# A helical minibinder on an OsmC family protein

The surface covered by the binder was formed by two helical stretches of the target, the loops adjoining them and the tip of the target's N-terminus. It mixed hydrophobic side chains with histidines, charged groups and exposed backbone. The target was an OsmC family protein from Lactobacillaceae, and the binder was a 71-residue miniprotein.

Target sequence: MSEYLVKSEYTGEPWAVQNVTRDHEFFAGESDGRGGQDAGPNPVEYLAGAVNSCIAISEAMIVNHNSLDVSNFKIETRAFTRDLGHGKSDVNAMRIRISFDSDMTGDEQQKFLDHVLQVSTVYQTLAKNVEMEVKIV

Starting binder sequence: SGKGMTLAQLQKMARSIVKQIEDYERYKAEAEAKGLDKEPKVADKIAFMKNFTIGNIDLLLDLVAIHKANQ

Modelled complex:
Amino acid sequence: MSEYLVKSEYTGEPWAVQNVTRDHEFFAGESDGRGGQDAGPNPVEYLAGAVNSCIAISEAMIVNHNSLDVSNFKIETRAFTRDLGHGKSDVNAMRIRISFDSDMTGDEQQKFLDHVLQVSTVYQTLAKNVEMEVKIV
Amino acid sequence: SGKGMTLAQLQKMARSIVKQIEDYERYKAEAEAKGLDKEPKVADKIAFMKNFTIGNIDLLLDLVAIHKANQ
């Protein structure tokens, strides 16, 4: 069982939050359309970035360890929120578009991608409650 | 969409998986010999190497099945 620790602190600047994990620092914020100063990606953008990063790392590990013909792996994720009323909301869907160069057939590429998604911890966690649409483009 | 994986590419992947099995067994045996196999970080790495290798075996079997279906 692996453990991960992130410490977060509001900076005092609307709406900038400092996050630290090990020796890495990153900032979250909100756009000026939501009253912020755009100090960094917002939490939903970080969630999409975490999904993309998990898939990309999983892909890279599988490709490199198995010498698969895959290069230029790129991911674009659109995350959608829904209004639950009374100031509540959640992320209810993500549309993930993946491209890469390969000599594999479409069926082989789909099996490769299915495997990548199966070992992607963040993707699998969100897929339990978020509608995930994944396409090779 | 490409022309598909060749038998030579599938063989290369299989050889890479044999290396992954050997690396897992070696790391586990060395950790056990040093009495480190129950240390949390070491135990996690042993489990990861095992599961990652099994997953790649499953992927190879799927790719072989596609190759057979396309012959």
């Amino acid at each position: 069982m692996s453990e991960y620790l992130v410490k977060s602190e509001y900076t005092g600047e609307p709406w900038a939050v400092q996050n630290v994990t090990r020796d890495h620092e990153f900032f979250a914020g909100e756009s000026d359309g939501r009253g912020g100063q755009d100090a960094g990606p917002n939490p939903v953008e970080y969630l999409a970035g975490a999904v993309n990063s998990c898939i990309a790392i999983s892909e890279a590990m599988i490709v490199n360890h198995n010498s698969l013909d895959v290069s230029n792996f790129k991911i674009e994720t659109r995350a959608f929120t829904r209004d639950l009323g009374h100031g509540k909301s959640d992320v209810n869907a993500m549309r993930i578009r993946i491209s890469f160069d390969s000599d594999m057939t479409g069926d082989e590429q789909q099996k490769f991608l299915d495997h990548v998604l199966q070992v992607s911890t963040v993707y699998q966690t969100l897929a339990k409650n978020v509608e995930m649409e994944v396409k090779i483009v | 969409s490409g022309k598909g994986m060749t038998l030579a590419q599938l063989q290369k992947m299989a050889r890479s998986i044999v290396k992954q099995i050997e690396d897992y067994e070696r790391y586990k045996a060395e950790a056990e010999a040093k009495g480190l196999d129950k240390e949390p970080k070491v135990a996690d790495k042993i489990a990861f190497m095992k599961n990652f290798t099994i997953g790649n075996i499953d992927l190879l079997l799927d790719l072989v099945a596609i190759h057979k279906a396309n012959q």

All structures and effects on binding described here came from computational prediction, and none from experiment.

The binder's N-terminal loop made backbone hydrogen bonds with target D103 and M104. Its first helix lay along target H65 to L68, and its second ran from the target's N-terminus past M61 and H115 to E108. Each variant was made from, and compared with, the best design so far, called the reference. At first this was the starting design.

## Helix 2 and the N-terminal loop

The first variant combined D44->E, N56->R and L63->A, and was expected to be a much weaker binder. In the reference, binder D44 hydrogen-bonded to target M1 and S2, binder N56 hydrogen-bonded to and lay against target N66, and binder L63 rested on target E108. The variant could not be placed reliably on the target. A bulky arginine might have crowded its site, or alanine left a gap, but the three effects could not be separated.

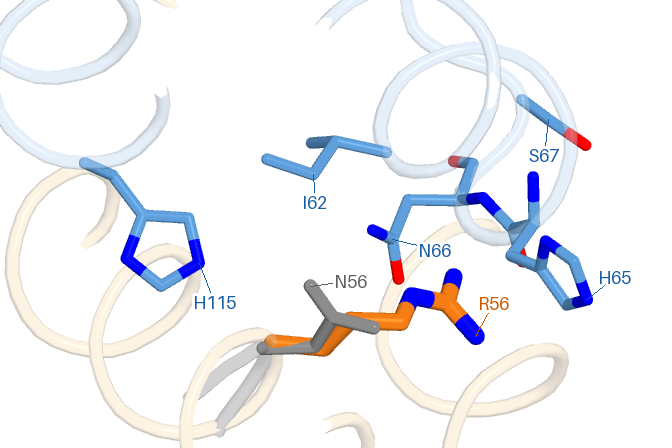
Binder N56->R, laid onto the earlier pose, near target H65, N66 and H115, with the old side chain gray, the new one orange and target residues blue. Dashes in these pictures mark polar contacts in a single prediction; some don't hold up in repeat predictions, and the text doesn't count them.

Together, M5->I, F52->Y and I66->L were predicted to be deleterious. Binder M5 had packed against target M104 and E108, binder F52 against target M61, I62 and H65, and binder I66 against target D107, E108 and K111. Although each substitution was conservative, no dependable complex emerged, suggesting that at least one site was sensitive to shape or to an added hydroxyl.

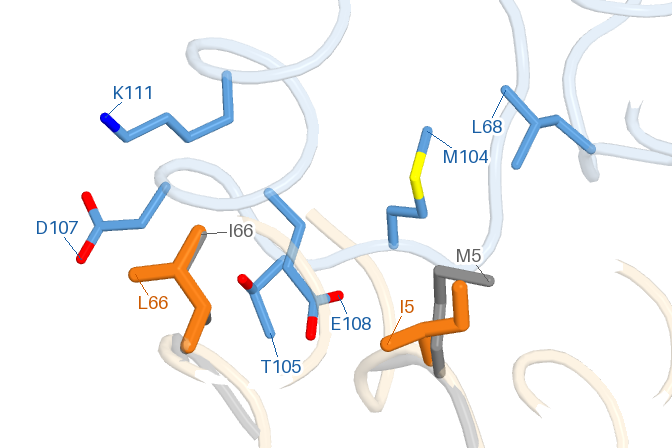
Binder I66->L and M5->I, with target M104, D107, E108 and K111.

A variant carrying K12->R, F48->L and F52->A was expected to be a weaker binder. Binder K12 had leaned on target S67, while both phenylalanines had touched target M61. The new binding position was uncertain. Removing two aromatic rings from one patch was a plausible cause, though no substitution was tested alone here.

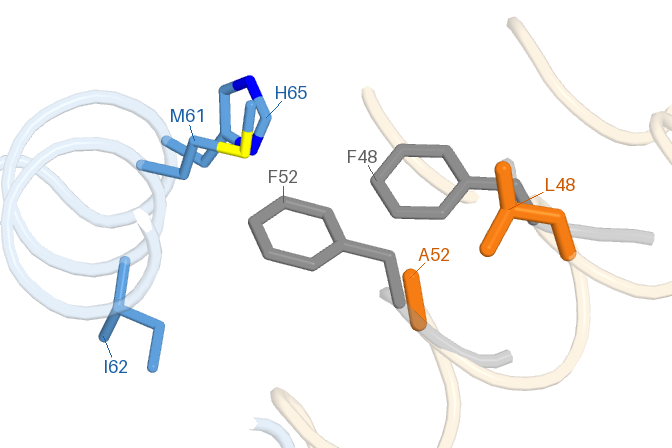
Binder F52->A and F48->L beside target M61, I62 and H65.

The set M5->N, D44->Y and I66->R was predicted to be deleterious. It put polar groups where binder M5 and I66 had packed on either side of target E108, and a large ring where binder D44 had met the target's N-terminus. Lost hydrophobic packing might explain the result, but without a trustworthy model of the complex this remained a conjecture.

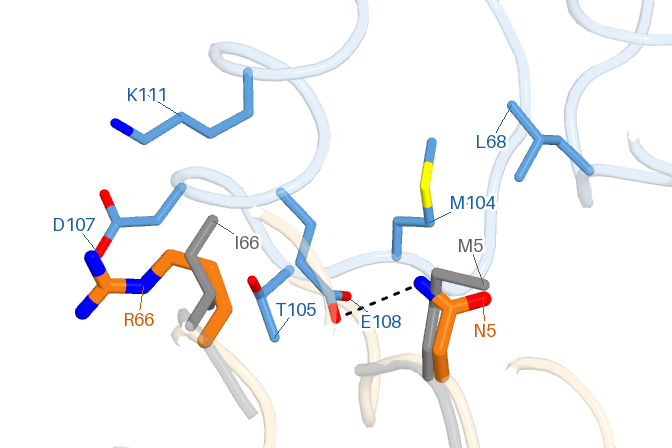
Binder I66->R and M5->N around target M104, D107, E108 and K111.

## The face against the target's helices

On its own, F48->V was predicted to be neutral, and the reference was kept. The valine made no persistent contact with the target, so the packing on target M61 disappeared, as did a hydrogen bond from the backbone of binder G55 to target H115. Evidently neither interaction contributed much to the modelled binding.

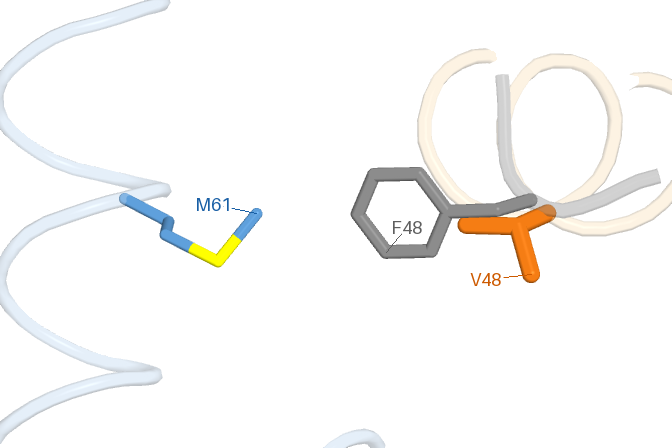
Binder F48->V next to target M61.

L59->E was predicted to be strongly deleterious. Binder L59 had packed against target H115, and with glutamate there the binder had no well-defined placement. A carboxylate pays heavily for leaving water, and this site probably offered too little in return, even with target K111 nearby.

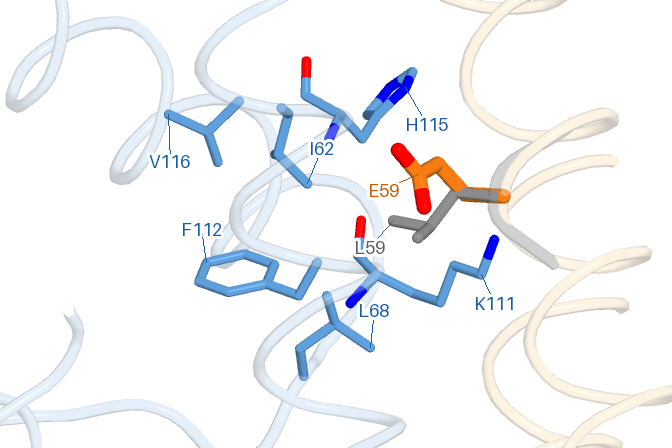
Binder L59->E, laid onto the earlier pose, among target I62, L68, K111, F112 and H115.

With S16->N, N56->D and L63->F, the design was expected to be a weaker binder. Binder S16 had only grazed target H65, N66 and S67. Aspartate at binder position 56 kept the size of the asparagine that bonded to target N66, but added a charge and lacked a side-chain hydrogen-bond donor. Phenylalanine brought more bulk to the contact with target E108. The modelled arrangement was too uncertain to show which mattered.

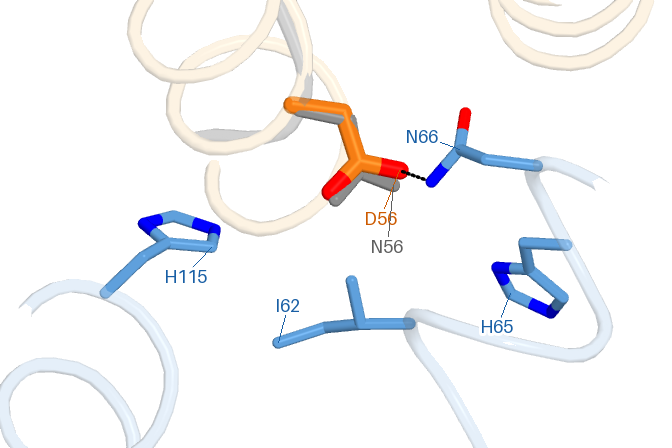
Binder N56->D near target I62, H65, N66 and H115.

The single substitution F52->N was predicted to be deleterious. The phenyl ring had spanned target M61, I62 and H65, and the variant gave no convincing complex. A small amide presumably could not cover this largely nonpolar patch.

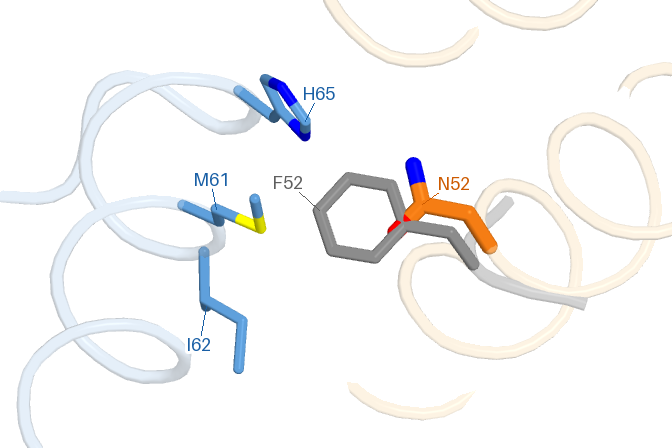
Binder F52->N facing target M61, I62 and H65.

I66->Q gave a design expected to be a much weaker binder, and its position on the target was unresolved. Binder I66 had lain among target D107, E108 and K111. All are charged, yet their side chains begin with methylene groups that can support a hydrophobic neighbor. Isoleucine probably suited those stems better than a flexible, polar glutamine did.

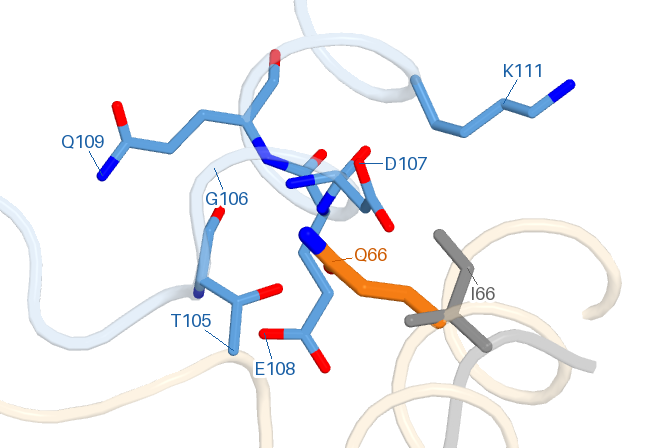
Binder I66->Q, laid onto the earlier pose, beside target D107, E108 and K111.

The combination of G2->N, F48->Y and N56->F was predicted to be highly deleterious. Binder G2 had made a backbone hydrogen bond with target M104, and binder F48 had touched target M61. A phenylalanine at binder position 56 could not reproduce the side-chain hydrogen bond to target N66. That loss, or a less flexible loop, might have been responsible, but no reliable structure was available to decide.

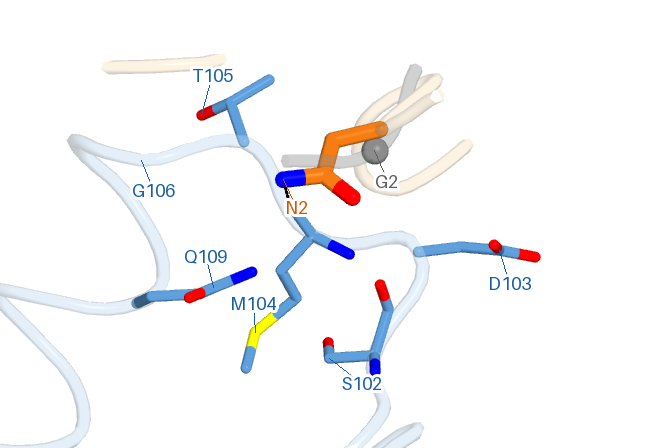
Binder G2->N alongside target D103, M104 and T105.

The F52->H variant was expected to be a weaker binder. Histidine kept a flat ring opposite target M61, I62 and H65, yet the binder found no secure placement. Taken with the asparagine result, this suggested that the patch needed the size and hydrophobicity of phenylalanine, and that a ring alone was not enough.

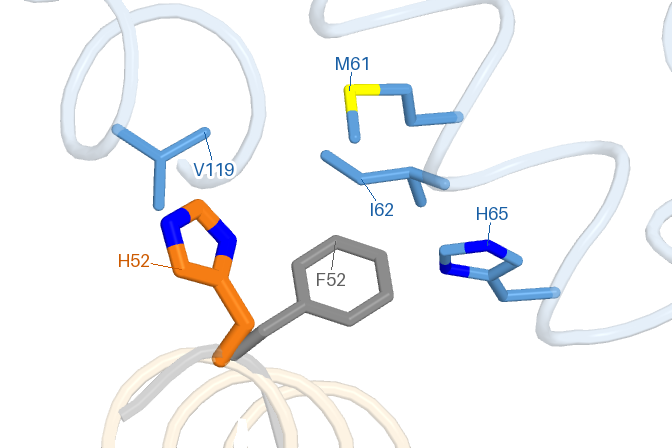
Binder F52->H with target M61, I62, H65 and V119.

## Helix 1 and the site beside target H115

The variant with S1->N, K12->R and V42->I was expected to be a much stronger binder, and it became the reference. Binder R12 kept the contact with target S67 and added a salt bridge to target D69. Nearby, binder Q9 gained hydrogen bonds to target D69 and D103, and binder S16 gained one to target S67. Binder residue 1 brushed the target near M104 and G106 both before and after, and residue 42 had no lasting contact in either form.

The arginine, with its long reach and broad guanidinium group, was the likeliest source of the gain, although it was never isolated. Its earlier appearance in a poorer variant had coincided with the removal of binder F48 and F52.

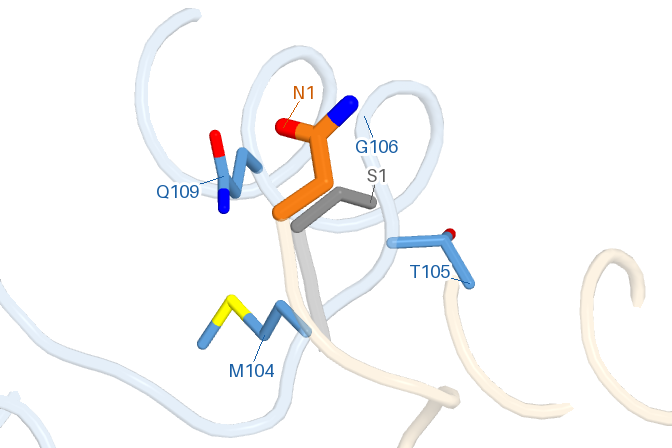
Binder S1->N near target M104, T105, G106 and Q109.

L59->F was predicted to be beneficial, and it was carried forward into a new reference. Where leucine had packed only on target H115, phenylalanine reached K111 and F112 as well. Binder N56 also gained a hydrogen bond to target H115. The larger ring seemed to fill a hydrophobic recess more completely, which agreed with the poor result for glutamate at this position.

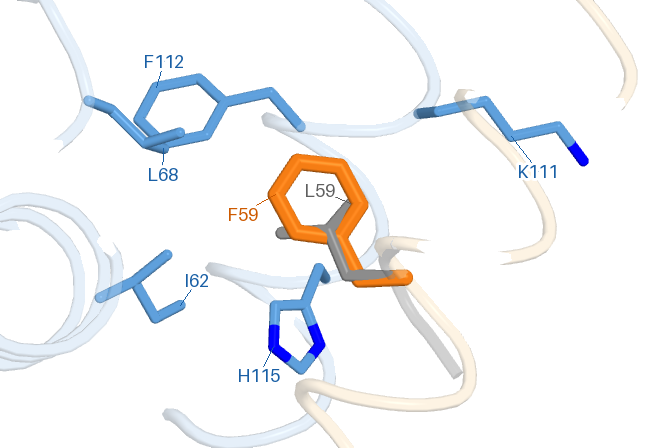
Binder L59->F among target I62, L68, K111, F112 and H115.

## The loop and the rim of the interface

Introducing S16->H, F48->M and L63->V was predicted to be strongly deleterious. Binder H16 preserved the serine's contacts with target N66 and S67 and extended to target H65, while binder Q20 stopped packing on that histidine. Binder M48 lost touch with target M61, and binder V63 still met target E108. Since valine at position 48 had shed the same M61 contact harmlessly, crowding at position 16 or poorer packing at 63 seemed more likely. The contacts did not fully account for so large a drop.

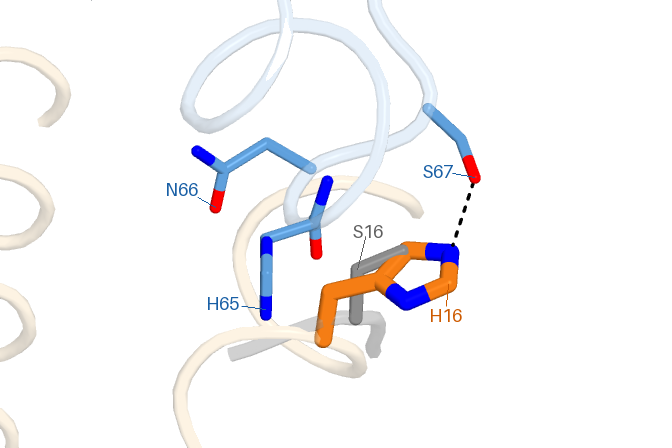
Binder S16->H beside target H65, N66 and S67.

With G4->L alone, the design was expected to be a far weaker binder. Leucine packed on target T105, but the backbone hydrogen bond from position 4 to target D103 was lost. So were the bond from binder G2 to target M104 and those from binder Q9 to target D69 and D103. Glycine's small size and conformational freedom probably let the loop lie close to the target backbone, and the new side chain appeared to displace it.

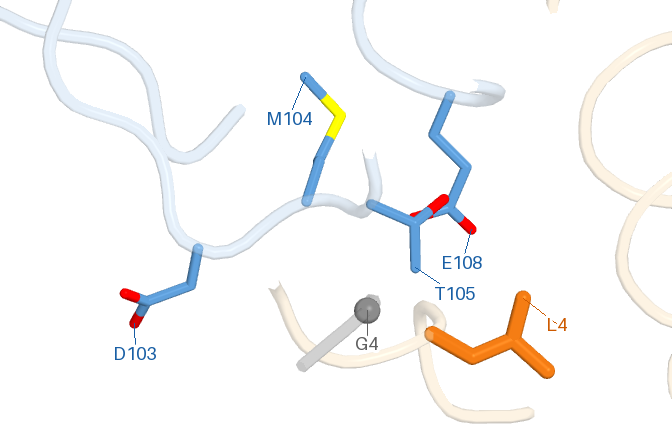
Binder G4->L near target D103, M104, T105 and E108.

Made together, M5->Y, D44->H and G55->T were predicted to be deleterious. Binder Y5 packed on target L68, D69, D103 and M104 and hydrogen-bonded to D69. It kept the methionine's backbone bond to target E108 but gave up the packing there. Binder H44 lost the aspartate's hydrogen bonds to target M1 and S2, and binder T55 only skimmed target H115, Q118 and V119. The tyrosine's wider reach did not bring a net gain, and the contacts did not single out a cause.

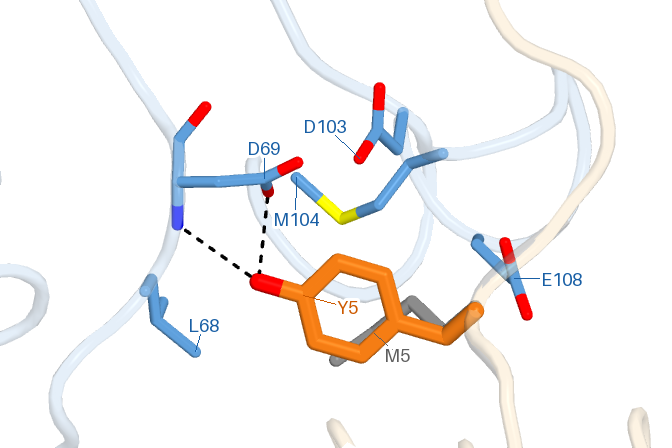
Binder M5->Y among target L68, D69, D103, M104 and E108.

D44->A was predicted to be neutral, leaving the reference unchanged. Binder D44 had packed on target M1 and hydrogen-bonded to both M1 and S2, whereas alanine hardly reached them. Bonds to an exposed and probably mobile chain end may be worth little, because water can replace them. This also made the loss of those bonds an unlikely explanation for the preceding variant.

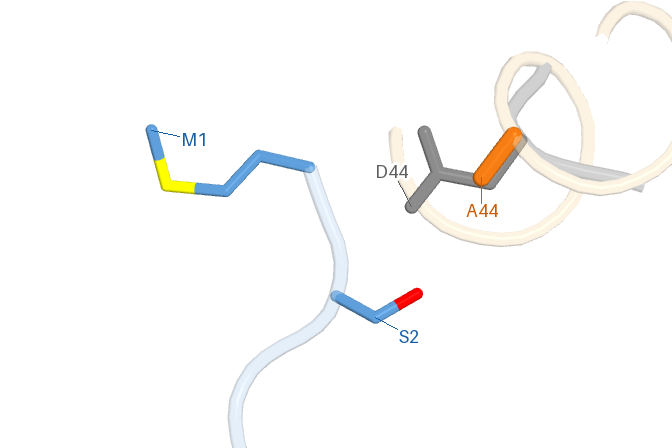
Binder D44->A beside target M1 and S2.

## The complex and the target's preferences

The best design overall carried S1->N, K12->R, V42->I and L59->F. It was expected to be a much stronger binder than the starting design, and its interface was modelled with confidence.

Final binder sequence: NGKGMTLAQLQRMARSIVKQIEDYERYKAEAEAKGLDKEPKIADKIAFMKNFTIGNIDFLLDLVAIHKANQ

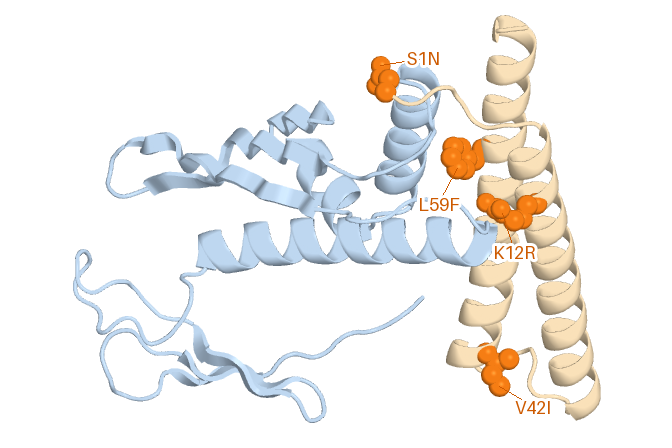
The whole final complex, with the target pale blue, the binder pale orange and side chains that differ from the start shown as orange spheres.

The predictions favored hydrophobic anchors along the binder's second helix: phenylalanine at 52 over target M61, I62 and H65, phenylalanine at 59 against target K111, F112 and H115, and isoleucine at 66 on the stems of target D107, E108 and K111. They also favored glycine at binder position 4, with the loop backbone paired to target D103 and M104.

Between these regions, the preferred design placed binder R12, Q9 and S16 in a polar network with target S67, D69 and D103, although that gain arose from a group of substitutions. Binder M5, N56 and L63 were changed only in combinations, all predicted to be deleterious, so retaining them was the cautious choice. Positions 44 and 48 each tolerated a smaller side chain despite losing contacts. What the predictions argued against most clearly was a polar or charged residue at binder position 52, 59 or 66, and a bulky one at position 4.